Engineer: A tyrosine on one of the target's helices touches both ends of the starting binder. The target is a SnoaL-like domain-containing protein from Sphingomonadaceae, and the binder is an 84-residue minibinder.

Target sequence: MATAPQSTGIDRAISADDRWKLHDLVSEHWARVDRISSGCASEFYEADATMRIGALVRDGQTSISEYFADRRNQEDESGRRTRHAISGLVVSATDADACALRFLAVVHAGTGDLPFSSGPPATIADFTATCRRQCDGRWLITDIHAAVIFVGPGAASHAK

Starting binder: MAKFKFYSDDPVEKIAFEVFEKNIIKPHHHHHHHIDPEDVDEEFEKLSPELRKELKEHLGDDEDKLDEALNDIKLFLYLYYIPF

A model of the two together, with the target as the first chain:
């Protein structure tokens, strides 16, 4: 006979299924940025979400969408392409319908014809994010922050 | 047009952004010069002597703070020209 557990919001917050959804969210988000999959990465953000890269901030999904659209337009003009290698994703429940994420991003970039010449990463960043479960069971980002740890010569493409 | 806002609690980073905005963002409004992403380090080296002089007006001769502010400006320059 199971005893009634003393309920806390954290005990009910993050199931194994939710953890897989959050891994898929992070993977698909960067796959869209990298053009591995179609669609806009901004769709993974709440309407009032905040994106911070270093000290530079975009408030709201509209501004975040404009950042990703501008990014794509610049890529179309230059031929630059990226890959965000994501690793070390940790999911921590913070409330019944809220979690924190942290992960490492190693960014490679190139311009011109595939395959690009190999080189050091363009950027390495420590990411933290918060997410909220929606009423339909999807998760959306409420806040994301890239702490830029390395920038290097590979930040600029040398394919020319 | 980039629509980033700036936020920092770090006084040195605030000064660095003010100097960056004055010397990089505002001149491009009047005298537009495109920089290729691959040339960020070269652009920073061209600007660095004048940036250091202006930073001294705000930070004095504290070499550690001057170096910190210059590193902050280099990162702002990188993020201004090269999308993450």
């Amino acid at each position: 006979m199971a005893t009634a557990p003393q309920s806390t919001g954290i005990d009910r917050a993050i199931s194994a299924d939710d953890r897989w959804k959050l891994h898929d969210l992070v993977s698909e988000h960067w796959a869209r940025v990298d053009r591995i999959s179609s669609g806009c990465a901004s769709e993974f953000y709440e309407a009032d979400a905040t994106m911070r890269i270093g000290a530079l901030v975009r408030d709201g999904q509209t501004s975040i969408s404009e950042y990703f659209a501008d990014r794509r337009n610049q890529e179309d003009e230059s031929g630059r392409r990226t890959r965000h290698a994501i690793s070390g994703l940790v999911v921590s429940a913070t409330d019944a319908d809220a979690c924190a994420l942290r992960f490492l991003a190693v960014v490679h970039a190139g311009t011109g014809d595939l395959p690009f010449s190999s080189g050091p990463p363009a950027t390495i960043a420590d990411f933290t994010a918060t997410c909220r479960r929606q009423c339909d069971g999807r998760w959306l980002i409420t806040d994301i922050h890239a702490a830029v740890i390395f920038v290097g010569p590979g930040a600029a493409s040398h394919a020319k | 047009m980039a629509k980033f806002k700036f936020y920092s609690d770090d006084p040195v980073e605030k000064i660095a952004f003010e100097v960056f905005e004055k010397n990089i963002i505002k001149p491009h409004h009047h005298h537009h010069h495109h920089i290729d992403p691959e040339d960020v380090d070269e652009e920073f080296e061209k600007l660095s002597p004048e940036l250091r002089k202006e930073l001294k007006e705000h930070l004095g001769d504290d070499e550690d703070k001057l170096d910190e502010a210059l590193n902050d400006i280099k990162l702002f320059l990188y993020l201004y020209y090269i999308p993450f």

Analyst: That tyrosine is Y67. All structures and binding outcomes here are computed, and none is measured. Each step modifies the incumbent, the best design so far.

Engineer: First come E13S and E38R. The binder's E13, in helix 1, grazes target A55, while E38, in helix 2, rests on target A156. Briefly, what happens to predicted binding?

Analyst: It suffers badly. No reliable pose emerges, so neither substitution can be singled out.

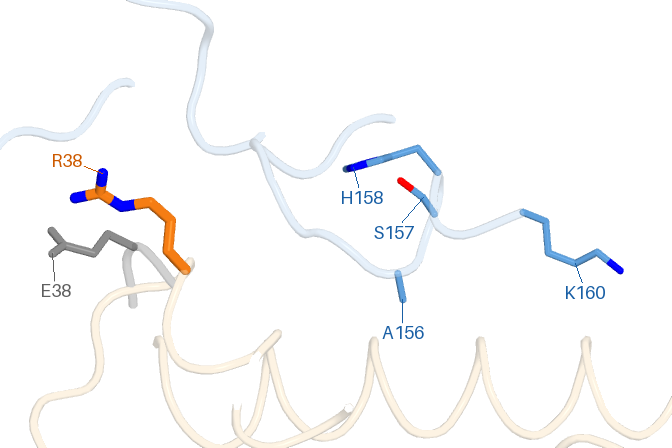
E38R is shown with target A156, S157, H158 and K160, with the old side chain gray, the new one orange and target residues blue. Dashes in these pictures mark polar contacts in a single prediction; some don't hold up in repeat predictions, and the text doesn't count them.

Engineer: Next is P83E. This proline in the binder's tail lies against target R71 and hydrogen-bonds through its backbone to R80. Which is predicted to bind more tightly, variant or incumbent?

Analyst: The incumbent, by far. The variant has no dependable pose. Glutamate might seem suited to arginines, but proline's rigidity may be what positions the tail.

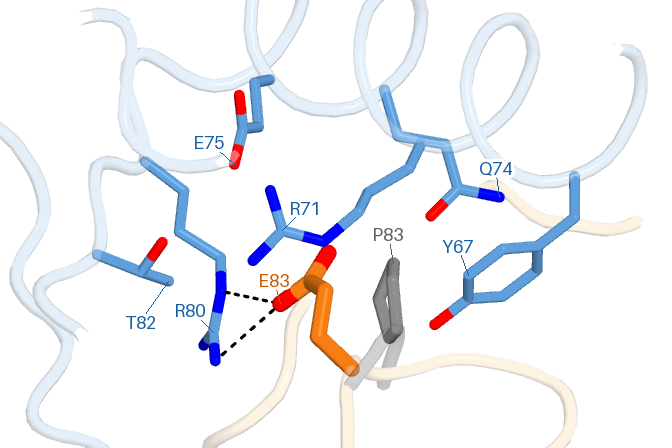
P83E is shown with target residues including Y67, R71 and R80.

Engineer: Now F4M with E38D. F4, in the binder's opening loop, packs against target L56, V57, R58 and Y67, and E38 touches A156. Which way does predicted binding move?

Analyst: Downward. M4 keeps only L56 and D38 has no stable contact, though binder Y7 picks up V57. Either loss could matter.

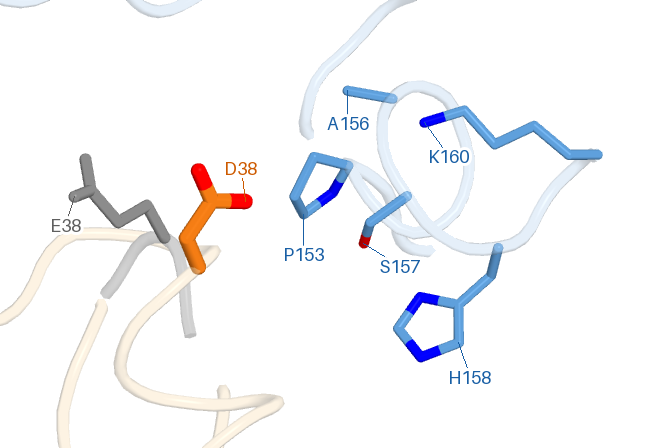
E38D is shown with target residues including P153, A156 and H158.

Engineer: Take Y7W with E13W. Binder Y7 leans on target R52 and pairs its backbone with A55, which E13 brushes. The predicted effect?

Analyst: Binding is greatly impaired, with no trustworthy pose. Two bulky rings might crowd the area around A55, but that is conjecture.

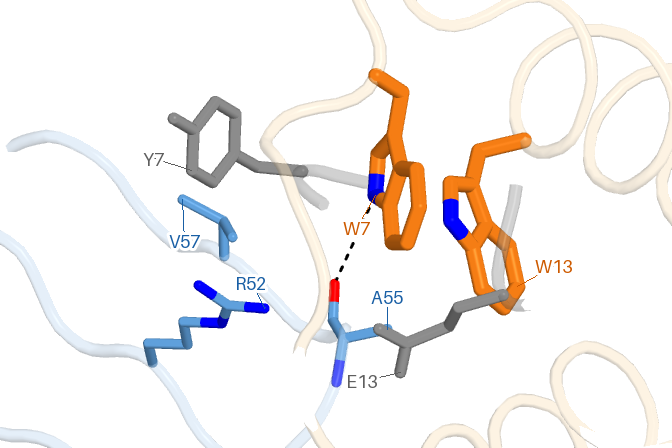
Y7W and E13W are shown with target R52, A55 and V57.

Engineer: Then E13D with D41L. E13 only skims target A55, and D41, in helix 2, only skims P153. Does the prediction prefer variant or incumbent?

Analyst: Neither, so the incumbent stays. Neither new residue holds a contact. The pose shifts, bringing binder F4 onto target I53 and taking E38 off A156. Those light original contacts seem dispensable.

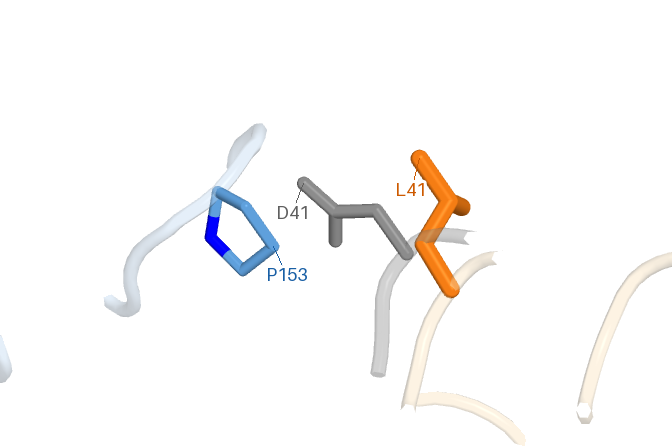
D41L is shown with target P153.

Engineer: Consider F84K. The binder's last residue nestles among target W30, I53, H84, V107, T123, A125 and F127, with backbone hydrogen bonds to Y67, R71 and H84. Is predicted binding up or down?

Analyst: Down. K84 retains the bonds to Y67 and R71 but none of the packing, and the pose moves. This largely nonpolar pocket probably accommodates a charge poorly.

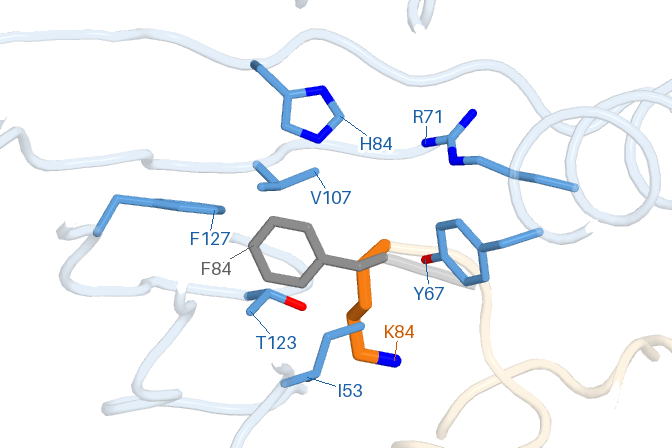
F84K is shown with target residues including I53, Y67, R71, T123 and F127.

Engineer: What does F4M alone do to predicted binding? It replaces the ring lying against target L56, V57, R58 and Y67.

Analyst: It impairs it. Again methionine reaches only L56, and here the binder shifts. This substitution is enough to hurt without E38D, likely because a thin, flexible chain covers less surface than a ring.

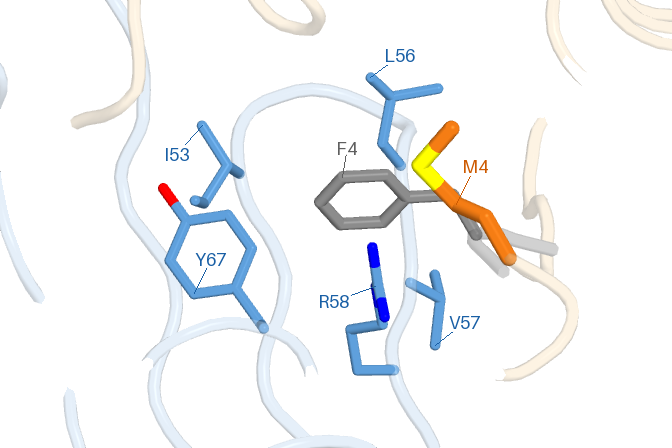
F4M is shown with target I53, L56, V57, R58 and Y67.

Engineer: Compare E38L plus P83A with the incumbent, where E38 meets target A156 and P83 meets R71 and R80. Which has the better predicted binding?

Analyst: The incumbent, by a wide margin, and the variant finds no convincing pose. That fits a need for proline at 83, though E38L may contribute.

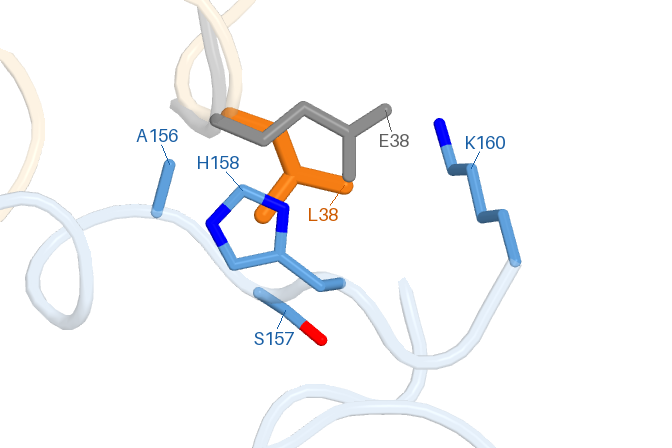
E38L is shown with target A156, S157, H158 and K160, with the variant laid onto the earlier design's pose.

Engineer: D41K reverses the charge of a binder residue that just brushes target P153. In which direction does predicted binding go?

Analyst: Sharply downward, without a credible pose. Leucine was tolerated here alongside E13D, so the trouble may be the positive charge. The contacts don't explain it.

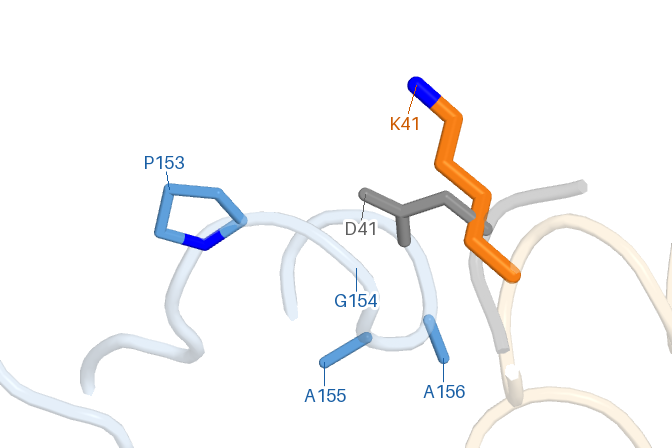
D41K is shown with target P153, G154, A155 and A156.

Engineer: Now F4W with I82A. F4 covers target L56, V57, R58 and Y67, while I82, in the tail, touches A155. The predicted effect?

Analyst: Binding improves, and this becomes the incumbent. W4 keeps those partners and adds M51 and I53, while A82 makes a backbone hydrogen bond to R80. The pose shifts, and binder F84 loses W30. The larger ring plausibly fills its hydrophobic patch better, but the two substitutions are not separated.

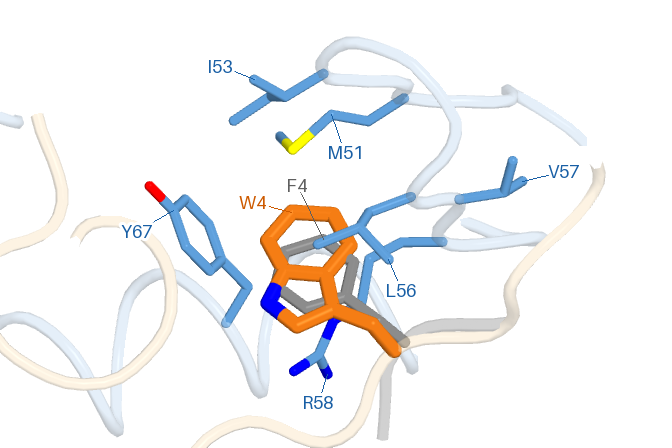
F4W is shown with target M51, I53, L56, V57, R58 and Y67.

Engineer: Next, W4E with K74W. W4 spans that patch, and K74, in helix 3, hydrogen-bonds to the backbone of target G154. Which is expected to bind more tightly?

Analyst: The incumbent. E4 makes no lasting contact, and the pose changes. W74 gains target V151, A155 and H158, which apparently cannot make up for the lost ring at 4.

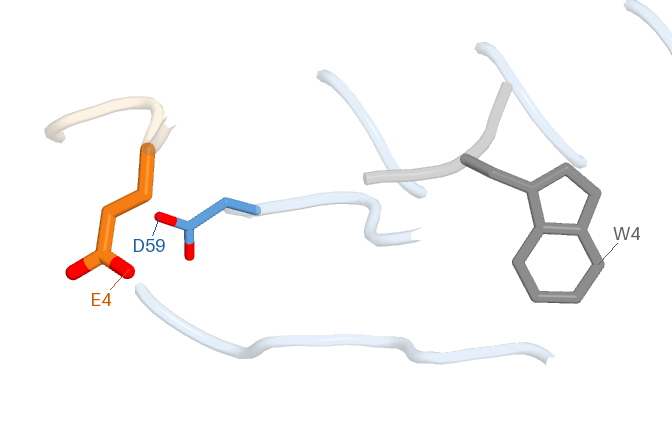
W4E is shown with target D59, with the old binder laid onto the new pose.

Engineer: Take F44L with A82T. F44, in helix 2, rests against target H158, and A82 has its backbone bond to R80. Which way does predicted binding turn?

Analyst: It deteriorates. L44 loses H158, and T82 hardly reaches R80. Leucine may be too short, or branched threonine may disturb the tail's backbone.

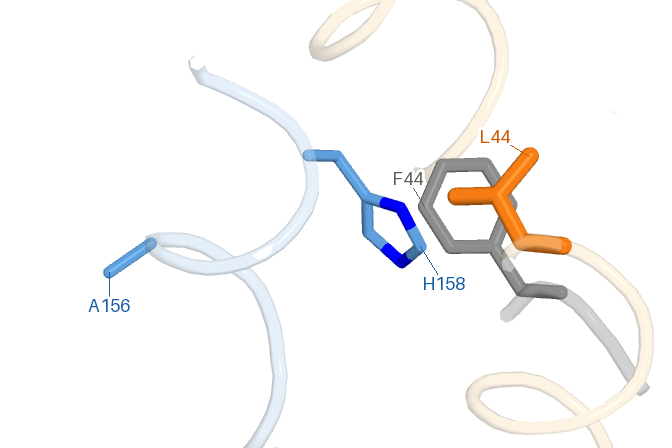
F44L is shown with target A156 and H158.

Engineer: How about F6L with S48G? F6, in the opening loop, packs against target A55 and L56, while S48, in helix 2, has no regular partner. Any predicted effect?

Analyst: Essentially none, and the incumbent stands. L6 keeps the same partners and G48 stays clear of the target. Position 6 seems content with a nonpolar side chain, aromatic or not.

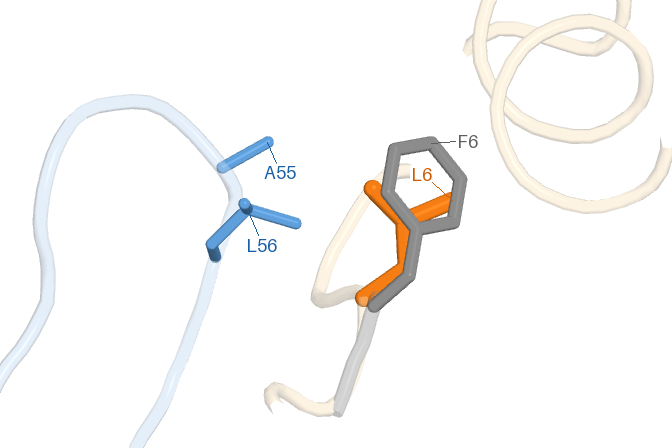
F6L is shown with target A55 and L56.

Engineer: Now K5R. Binder K5 pairs backbones with target V57, packs against it and forms a salt bridge with D59. Which does the prediction favor?

Analyst: The variant, which takes over as incumbent. R5 keeps the same interactions. Elsewhere, binder Y80 gains target L56, while Y7 loses V57 and K74 loses G154. Arginine's guanidinium may engage D59 better, though the contacts alone don't account for the gain.

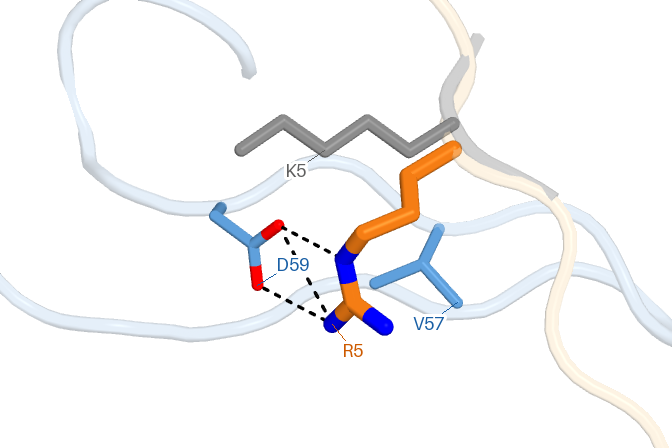
K5R is shown with target V57 and D59.

Engineer: Then W4H with P83H. W4 lies across the patch from target M51 to Y67, and P83 now touches Y67 and bonds to R80. Which direction for predicted binding?

Analyst: Steeply downward. In a shifted pose, H4 keeps only R58. H83 packs against Y67 and R71 and bonds to Q74, but loses R80. A smaller, polar ring at 4 and a looser tail could both be responsible.

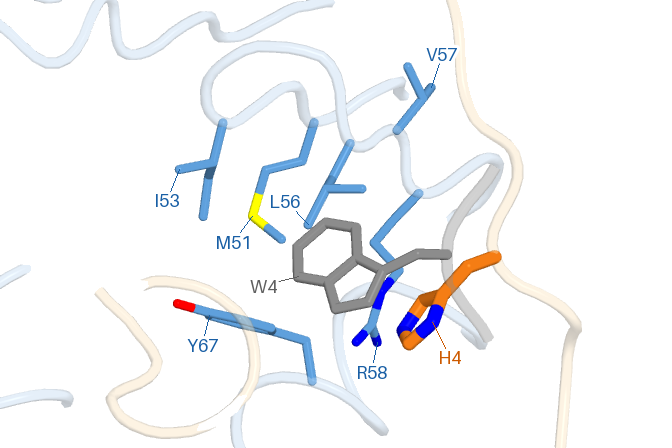
W4H is shown with target M51, I53, L56, V57, R58 and Y67.

Engineer: Consider S8L with P37H. Binder S8, in the opening loop, grazes target A55, and P37, in helix 2, grazes A155 and A156. What happens to predicted binding?

Analyst: It is severely impaired. L8 packs against A55 and H37 brushes R80, but the binder moves, with W4 losing M51 and I53, and F6 losing A55. Added bulk at the margins may displace more valuable contacts.

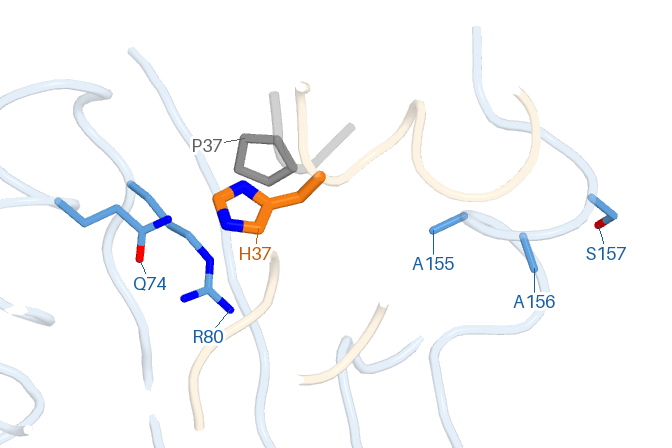
P37H is shown with target residues including R80, A155 and A156.

Engineer: Now S48K with F84I. S48 has no steady partner. F84 currently packs against target I53, T123, V148 and V151, with backbone bonds to Y67 and R71. Which is predicted to bind more tightly?

Analyst: The variant, so both substitutions are kept. I84 retains I53, T123 and the backbone bonds but gives up the valines, and K48 has no steady contact. Isoleucine preserves the nonpolar character that lysine lacked at 84, yet the contacts don't explain the improvement or assign it to either substitution.

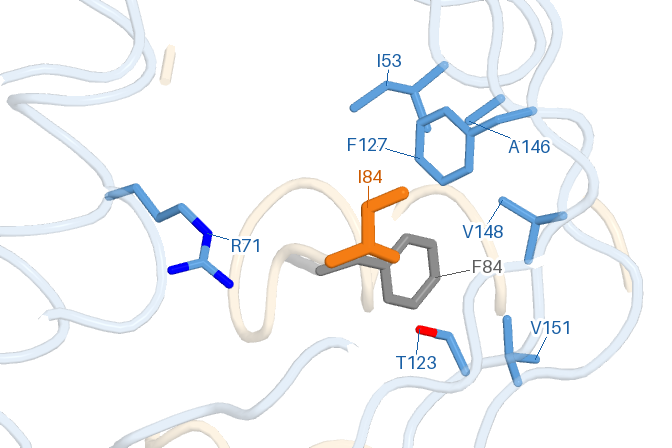
F84I is shown with target residues including I53, R71, T123, V148 and V151.

Engineer: Which design is best overall?

Analyst: That one, carrying F4W, K5R, S48K, I82A and F84I. It is predicted to bind far better than the start, with a confidently modelled interface.

Final binder: MAKWRFYSDDPVEKIAFEVFEKNIIKPHHHHHHHIDPEDVDEEFEKLKPELRKELKEHLGDDEDKLDEALNDIKLFLYLYYAPI

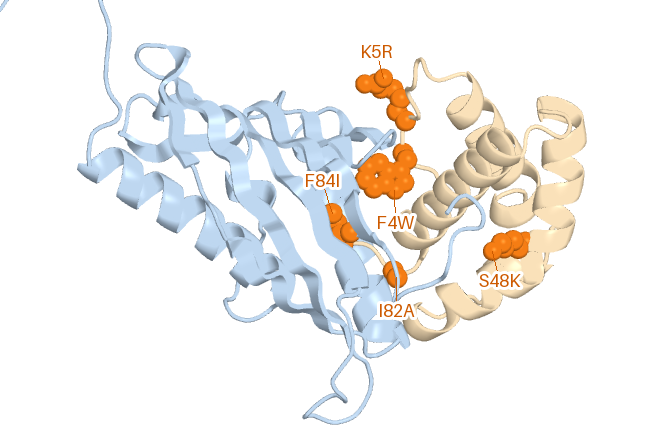
The whole final complex is shown with the target pale blue, the binder pale orange and side chains that differ from the start as orange spheres.

Engineer: So what does this target want from a binder?

Analyst: The predictions favor a grip at both ends. At binder position 4 they favor a large aromatic, ideally tryptophan, against target M51, I53, L56 and Y67. Arginine at 5 reaches D59, a nonpolar residue at 6 covers A55, and the backbones of 5 and 7 pair with V57 and A55.

In the tail, they favor alanine at 82, proline at 83 and a hydrophobic residue at 84, with backbone bonds to target R80, Y67 and R71. Binder L75, Y78 and L79 add nonpolar packing around target V148, V151 and L56, though no step varies them.

The clearest things to avoid are methionine at 4, glutamate at 83 and lysine at 41 or 84. Polar residues at 4, other replacements of P83, and extra bulk near target A55 also look unfavorable, on evidence from paired substitutions only.